Reading the interface between an antibody Fv and a DUF2188 protein

The target is a bacterial DUF2188 domain-containing protein, possibly just one domain of it: MDSSKRNKRGRTWHQHVVPFEDGWAVRREGNKGITSKHQKQSTAIRKAKSMAKKYKADVIIHRASGGIRERISYTTKE

The starting binder is an antibody Fv: VH: QVQLVQSGAEVKKPGASVKVSCKASGYTLTDQFTHWVRQAPGQGLEWMGYISADFDLTKYNEKFKGKATMTSDTSASTAYMELSSLRSDDTAVYYCARADEDLGALDYWGQGTTVTVSS VL: DIVMTQSPSTLSASVGDRVTITCKASQSISKYLAWYQQKPGKAPKLLISDASTLQSGVPSRFSGSGSGTEFTLTISSLQPDDFATYFCQQADIVPATFGQGTKLEIK

Folding the sequences together gives this model.
């Protein structure tokens, strides 16, 4: 059931919520660019969850300092 | 064998600028955040900011906005910090450091670059 | 900005002693606290991340604890190599401020 999560050097559907400009962005792990920009982290998280649920992947929520605050998995329960 | 190698010491006059380089090896520069930290003589550590090429993100400590400019050249695996309009109180050792994307802590540091600004 | 206050500023101890250094944050930083060791003329070295996670290659006599606003670094049996300056850093928000440092000296 657990899909093998590739690290950020491989292609996955894991969704990152990262600080971006004066707000937040959703970015697919392994992609060069961003998927969407958001003023509020909560809005970015909702978008990331929607994508991660669709593709049975994780949401990785980052702190403003860049580290990871939380990882939410949809790989094992969808 | 993650390693960060910084450019050599600089002696500058007030009003000049300096660009410090930080060459990364043993990892892909774009996969991690690069932070800059300064230490004035006899003093503690002061966080200046970070850059991430992967997330197209630069954050500055407000104290250094307008003074410091952080850039990177991913093809050369090198991060840069330029200090402008140097004053004597910019005299310090300047470190680059890697923050693992997961941890956020500074797990590998460059050797430091001493910038001396004297009239 | 989050102010990180270390205590004591200077600590005198002997080889074999158990020492504790405290770091207090002006607001909650959850577990996002790192400890660094710095020797004269050298770059800092990461000891502990996320309050209590020991970095690879760091001797097991080092440990960290705490969450929220109060954190401790403990050296269970001080060795000669441990005389250095120690810094905490909050890694939760920007600016990612450091404590003022604790100098650990031989008694």
């Amino acid at each position: 059931m657990d899909s093998s999560k590739r690290n950020k050097r491989g292609r996955t559907w894991h969704q990152h919520v990262v600080p971006f400009e004066d707000g937040w962005a959703v970015r697919r792990e392994g992609n060069k660019g961003i998927t969407s920009k958001h003023q509020k982290q909560s809005t970015a998280i909702r978008k990331a969850k929607s994508m991660a649920k669709k593709y049975k992947a994780d949401v990785i929520i980052h702190r403003a300092s860049g580290g990871i605050r939380e990882r939410i998995s949809y790989t094992t329960k969808e | 064998q993650v390693q960060l190698v910084q450019s050599g010491a600089e002696v500058k006059k007030p009003g000049a600028s300096v660009k410090v380089s930080c060459k990364a090896s043993g990892y892909t520069l774009t996969d991690q955040f690069t932070h800059w930290v300064r230490q004035a003589p006899g003093q503690g550590l002061e966080w200046m900011g970070y850059i991430s090429a992967d997330f197209d993100l630069t954050k500055y400590n407000e104290k250094f906005k307008g003074k410091a400019t952080m850039t990177s050249d991913t093809s050369a695996s090198t991060a840069y910090m330029e200090l402008s309009s140097l004053r004597s109180d910019d005299t310090a050792v300047y470190y680059c450091a890697r923050a693992d994307e997961d941890l956020g802590a500074l797990d590998y540091w460059g050797q430091g670059t001493t910038v001396t600004v004297s009239s | 900005d989050i102010v990180m206050t270390q205590s004591p500023s200077t600590l005198s101890a002997s080889v074999g002693d158990r020492v504790t250094i405290t770091c207090k944050a002006s607001q909650s930083i959850s577990k996002y606290l790192a400890w660094y060791q710095q020797k004269p003329g050298k770059a800092p070295k990461l000891l502990i991340s996320d309050a209590s996670t020991l970095q690879s290659g760091v001797p097991s006599r080092f440990s960290g604890s705490g969450s929220g606003t109060e954190f401790t670094l403990t050296i269970s049996s001080l060795q000669p190599d441990d005389f250095a300056t120690y810094f905490c850093q909050q890694a939760d928000i920007v600016p990612a401020t450091f404590g003022q440092g604790t100098k650990l000296e031989i008694k």

HC and LC mark the binder's heavy and light chains, and numbering is sequential along each chain. The site combines target strand residues, including V18, R27, H62 and R69, with loops at F20–D22, K32–I34 and R63–I68. At the start, the second HC loop sits near target V18 and R27, while both chains meet the R63–I68 loop. All structures and outcomes here are model predictions, so experiments might show something different.

Problem: Does HC D54→Y with LC D92→Y enhance binding to the target?

Solution: No, it is predicted to reduce binding, and the start remains the running best. HC D54 forms a salt bridge with target R27, while LC D92 forms one with target R69 and hydrogen-bonds to S65. The mutant cannot be placed reliably. Losing both negative charges beside arginines is a plausible cause, though the changes cannot be judged separately.

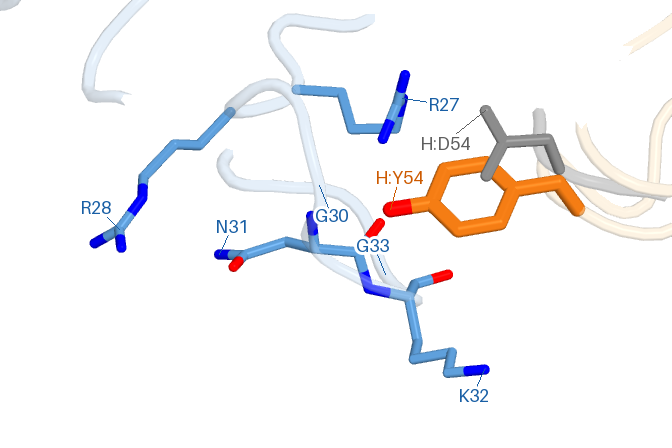
HC D54→Y is laid onto the earlier pose near target R27, K32 and G33, with the old side chain gray, the new one orange and target residues blue. Throughout, dashed lines are the polar contacts of just the one model drawn; the discussion ignores those that don't recur across predictions.

Problem: Would LC D92→S with LC I93→S be a stronger or a weaker candidate?

Solution: Weaker, the prediction suggests. LC I93 only grazes target S65, whereas LC D92 engages both S65 and R69. No dependable complex emerges. Serine cannot keep the salt bridge, which may matter, but neither change is tested alone.

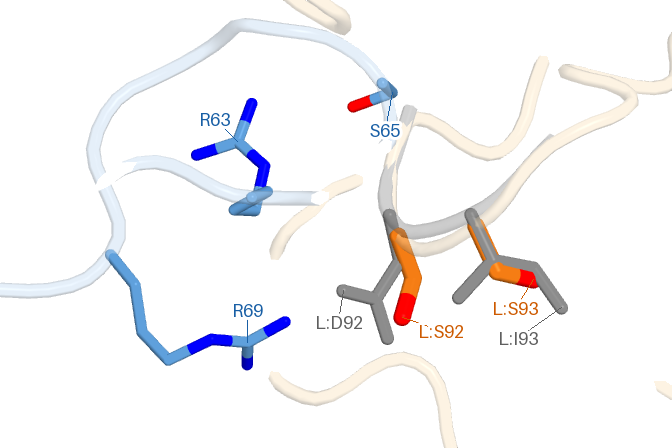
LC D92→S and I93→S are laid onto the earlier pose beside target R63, S65 and R69.

Problem: Can I order HC F33→W without worrying about losing binding?

Solution: Yes, binding is expected to improve, and this mutant becomes the running best. Both rings rest against target G66. Glycine leaves its backbone accessible to a flat ring, so the broader indole may cover that surface better.

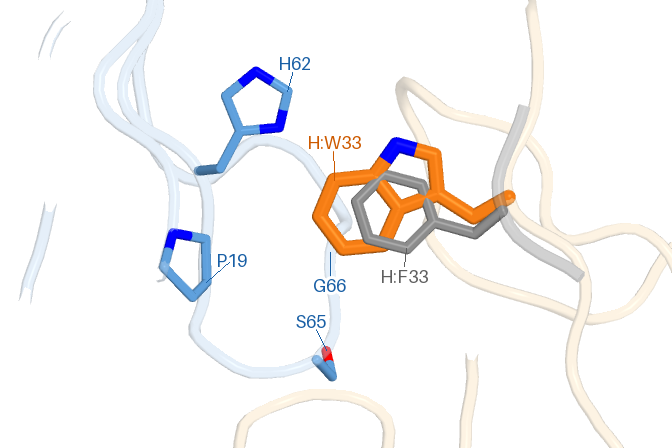
HC F33→W is shown with target P19, H62, S65 and G66.

Problem: Does HC Y50→M with LC Y32→Q enhance binding?

Solution: No, predicted binding falls sharply. In the running best, HC Y50 hydrogen-bonds to the backbone of target A64 and lies against S65, while LC Y32 lies against target R63. The mutant's placement is uncertain. Methionine lacks the hydroxyl and neither replacement has a ring, so the pair probably removes support from the same target loop in two places.

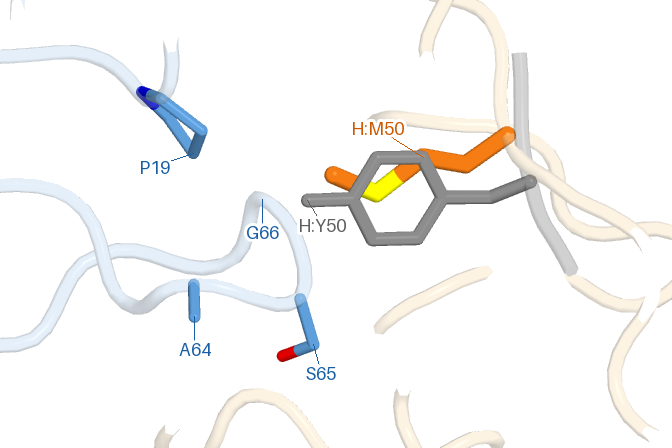
HC Y50→M is shown with target P19, A64, S65 and G66.

Problem: Would LC A91→T make a stronger or a weaker candidate?

Solution: Stronger, by the prediction, so it joins HC W33 in the running best. The backbone at LC 91 still hydrogen-bonds to target R63 and S65, and the threonine hydroxyl adds a bond to R63. Elsewhere, HC D31 gains a hydrogen bond and packing with target S4, and HC D54 gains a salt bridge with target R6. Both local and distant gains may contribute.

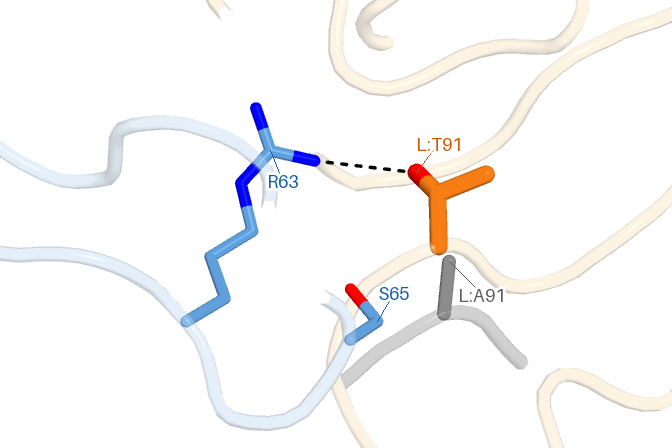
LC A91→T is shown with target R63 and S65.

Problem: Can I order HC F55→Y and expect to keep binding?

Solution: No, modelled binding drops. The phenylalanine nestles among target R6, H16, V18, R27 and H62. Tyrosine adds hydrogen bonds to H16 and, through its backbone, R27, but gives up the packing on R6 and H62. HC D31 also loses target S4, and HC E101 loses a salt bridge with target R6. The new bonds apparently do not repay these losses.

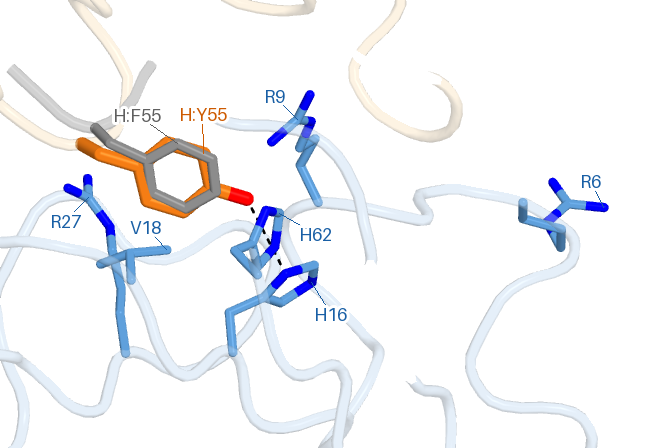
HC F55→Y is shown with target R6, H16, V18, R27 and H62.

Problem: Does LC Y32→S with LC D92→S enhance binding?

Solution: No, it is predicted to reduce binding greatly. The changes remove the ring against target R63 and the charge paired with target R69, and no reliable arrangement is found. Two small, neutral side chains probably offer these arginines too little.

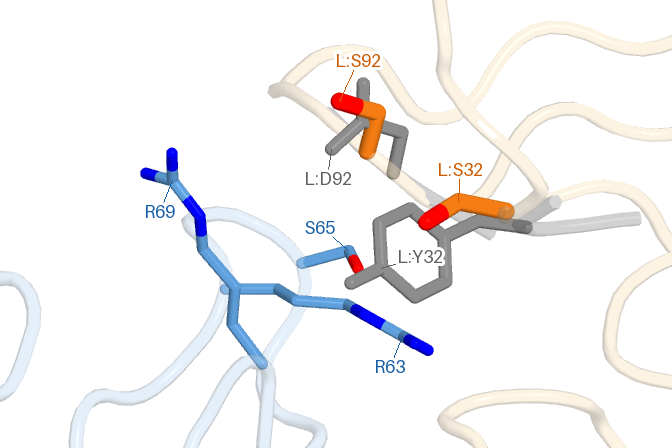
LC Y32→S and D92→S are shown with target R63, S65 and R69.

Problem: Would LC Y32→S alone be a stronger or a weaker candidate?

Solution: Much weaker, as computed. Even with LC D92 intact, the binder has no trustworthy placement, so losing this tyrosine is enough to do the damage. An aromatic face suits an arginine's flat, charged end and long stem, and serine presumably cannot support target R63 that way.

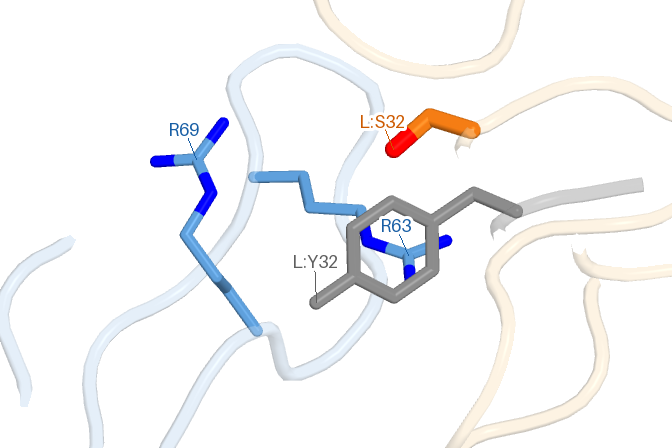
LC Y32→S is shown with target R63 and R69.

Problem: Can I order HC T28→H without worrying about losing binding?

Solution: Yes, predicted binding holds about steady, though the change is not carried forward. Threonine just brushes target S4, and histidine makes no lasting contact. This edge position seems to contribute little.

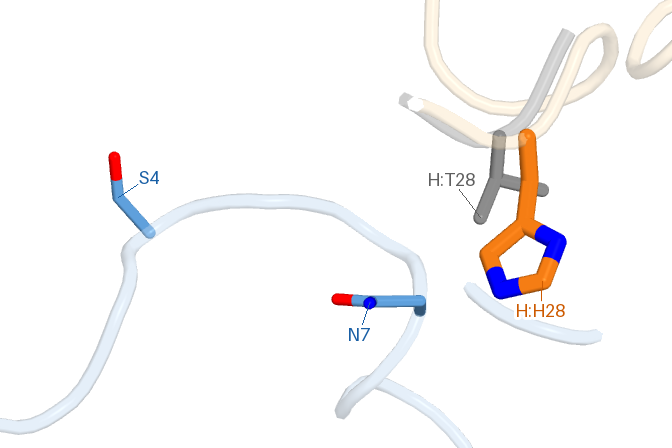
HC T28→H is shown with target S4 and N7.

Problem: Does HC W33→S enhance binding?

Solution: No, modelled binding is far poorer. The indole covering target G66 is gone, and the complex becomes uncertain. With tryptophan ahead of phenylalanine and serine far behind tryptophan, this position appears to reward a broad aromatic surface.

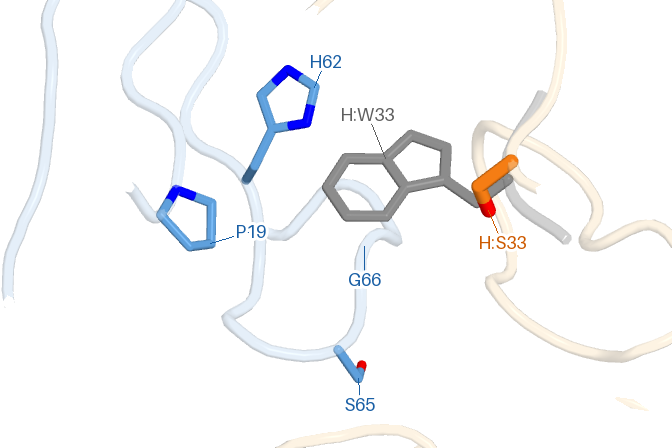
HC W33→S is shown with target P19, H62, S65 and G66.

Problem: Would HC D100→E be a stronger or a weaker candidate?

Solution: Weaker, according to the prediction. The aspartate has no persistent target contact, and glutamate only skims target W13 and Y55. The binder shifts, separating HC D31 from target S4 and HC D54 from target R6. The extra length may disturb the loop even though the charge is unchanged.

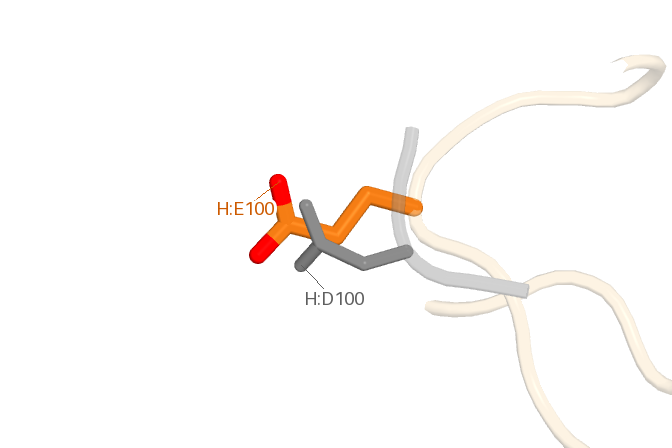
HC D100→E is shown with the old binder laid onto the new pose and no target residue near enough to draw.

Problem: Can I order HC T30→D with HC F55→V and expect to keep binding?

Solution: No, a large drop is predicted. HC T30 is only lightly in touch with target R6 and N7, while HC F55 fills the patch around target V18, R27 and H62. The mutant cannot be positioned with confidence. Valine's shorter reach is the likelier cause, but the pairing leaves that unproven.

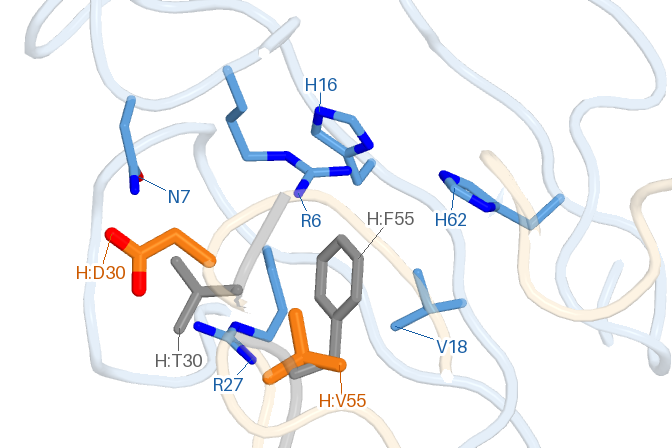
HC T30→D and F55→V are laid onto the earlier pose near target R6, N7, V18, R27 and H62.

Problem: Does HC D102→M enhance binding?

Solution: No, it reduces predicted binding. In the running best, the aspartate makes only glancing contact with target I68 and R71. Methionine packs against I68 and shares a backbone hydrogen bond with it, and the HC L103 backbone bonds to target R63. However, HC D31 loses target S4 and HC D54 loses target R6, which may outweigh the better local fit.

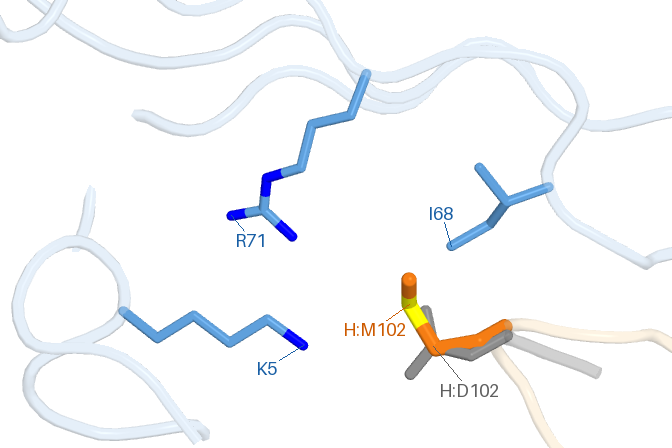
HC D102→M is shown with target K5, I68 and R71.

Problem: Would LC I93→Q be a stronger or a weaker candidate?

Solution: Neither; it is computed to be about equivalent, and the running best stands. Both side chains merely brush target A64 and S65, which may explain why a polar residue serves about as well as a nonpolar one.

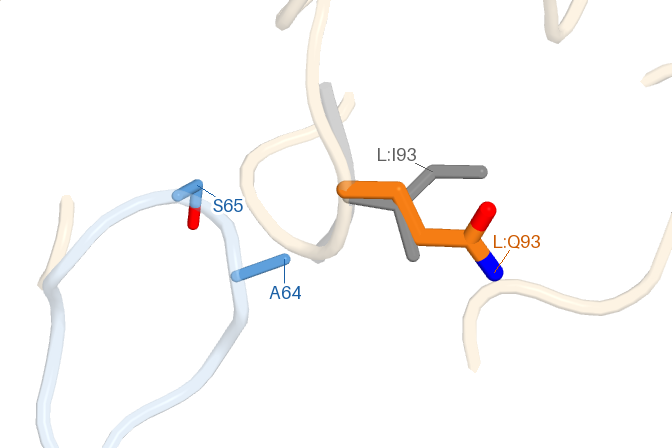
LC I93→Q is shown with target A64 and S65.

Problem: Can I order HC G26→R without worrying about losing binding?

Solution: Yes, binding is expected to stay about level, and the running best keeps its glycine. That glycine has no stable target contact, and arginine scarcely reaches target D2. LC D92 gains a backbone hydrogen bond with target A64, without evident benefit.

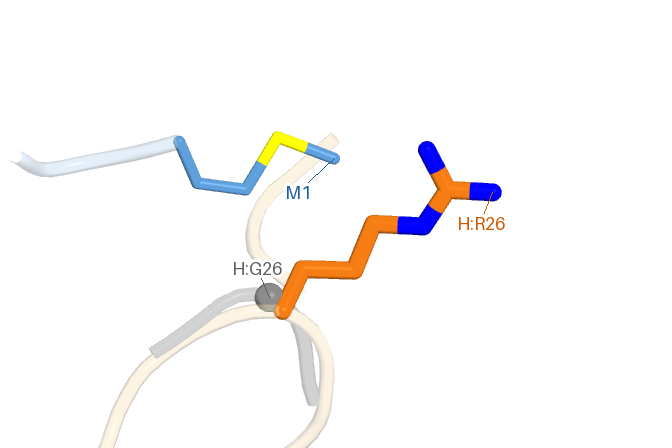
HC G26→R is shown with target M1.

Problem: Does LC Y32→D with LC D92→Q enhance binding?

Solution: No, predicted binding falls steeply. The ring on target R63 and the salt bridge to target R69 are both removed, and no convincing complex results. An aspartate near R63 might look attractive, but in this pair its charge does not seem to replace aromatic packing.

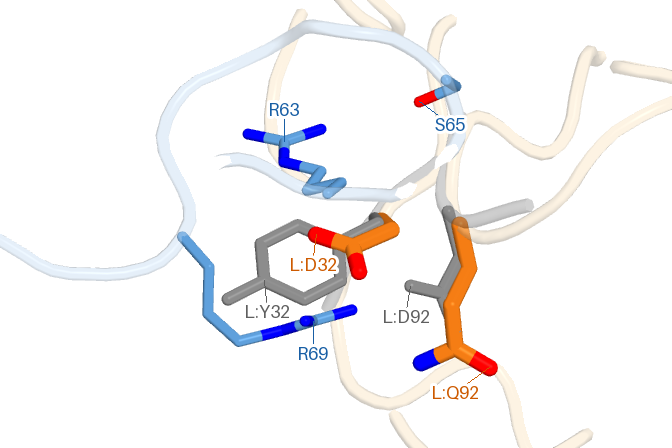
LC Y32→D and D92→Q are laid onto the earlier pose beside target R63, S65 and R69.

Problem: Would HC S52→R with HC D56→G be a stronger or a weaker candidate?

Solution: Much stronger, the prediction suggests, and both changes enter the running best. Neither old residue contacts the target consistently. HC G56 now grazes target F20, and HC R52 sits near target R27, a meeting of like charges that does not explain the gain. The binder shifts, however: HC W33 reaches target P19, HC F55 meets target G33, and HC D54 forms a backbone hydrogen bond with G33. The links from HC D31 to target S4 and HC D54 to target R6 disappear. Glycine's flexibility may help the loop reseat, but neither change can be credited alone.

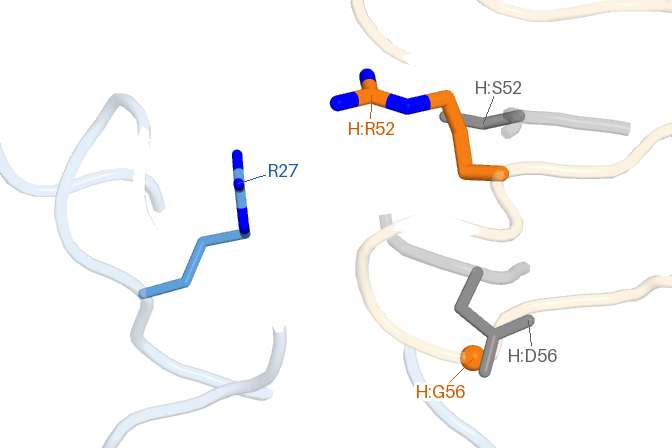
HC S52→R and D56→G are shown with target R27.

Problem: Can I order LC T91→S and expect to keep binding?

Solution: No, modelled binding drops greatly. Serine keeps the same hydrogen bonds to target R63 and S65, so the local contacts do not explain it. Elsewhere, HC W33 gains a hydrogen bond to the target G66 backbone and HC L57 meets target F20. Lost are HC F55's packing on target I34, LC D50's salt bridge with target R63 and LC D92's backbone bond with target A64. Since threonine outperforms both alanine and serine, its branched shape may help position this region.

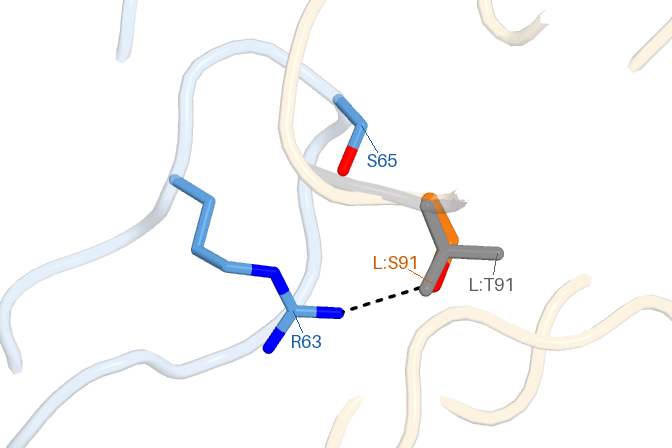
LC T91→S is shown with target R63 and S65.

The best design overall, predicted to bind far better than the start, carries HC F33→W, HC S52→R, HC D56→G and LC A91→T: VH: QVQLVQSGAEVKKPGASVKVSCKASGYTLTDQWTHWVRQAPGQGLEWMGYIRADFGLTKYNEKFKGKATMTSDTSASTAYMELSSLRSDDTAVYYCARADEDLGALDYWGQGTTVTVSS VL: DIVMTQSPSTLSASVGDRVTITCKASQSISKYLAWYQQKPGKAPKLLISDASTLQSGVPSRFSGSGSGTEFTLTISSLQPDDFATYFCQQTDIVPATFGQGTKLEIK

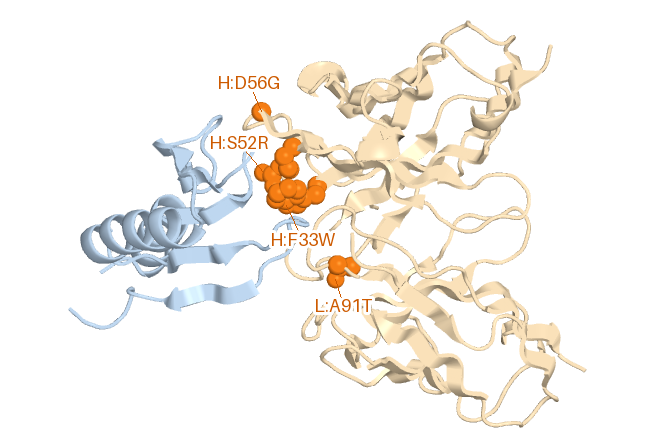
The whole final complex is shown with the target pale blue, the binder pale orange and the side chains that differ from the start as orange spheres.

The predictions favor a binder that surrounds the target's R63–I68 loop with rings and hydrogen bonds. That means tryptophan at HC 33 over target G66 and P19, tyrosine at LC 32 against target R63, and threonine at LC 91 bonding to target R63 and S65. In the confidently modelled final interface, LC D50 pairs with target R63, HC Y50 and LC D92 hold target A64 and S65, and HC E101 meets target H62 and I68, though none of these four is changed alone.

Around target V18 and R27, the predictions favor phenylalanine at HC 55, with HC D54 supplying a salt bridge and HC R52 and G56 kept together. They disfavor shrinking the interface aromatics, adding a hydroxyl at HC 55, trimming LC 91 to serine, and placing glutamate at HC 100 or methionine at HC 102. Every pair that replaces LC D92 also fares worse, while the single changes tried at HC 26, HC 28 and LC 93 make little predicted difference.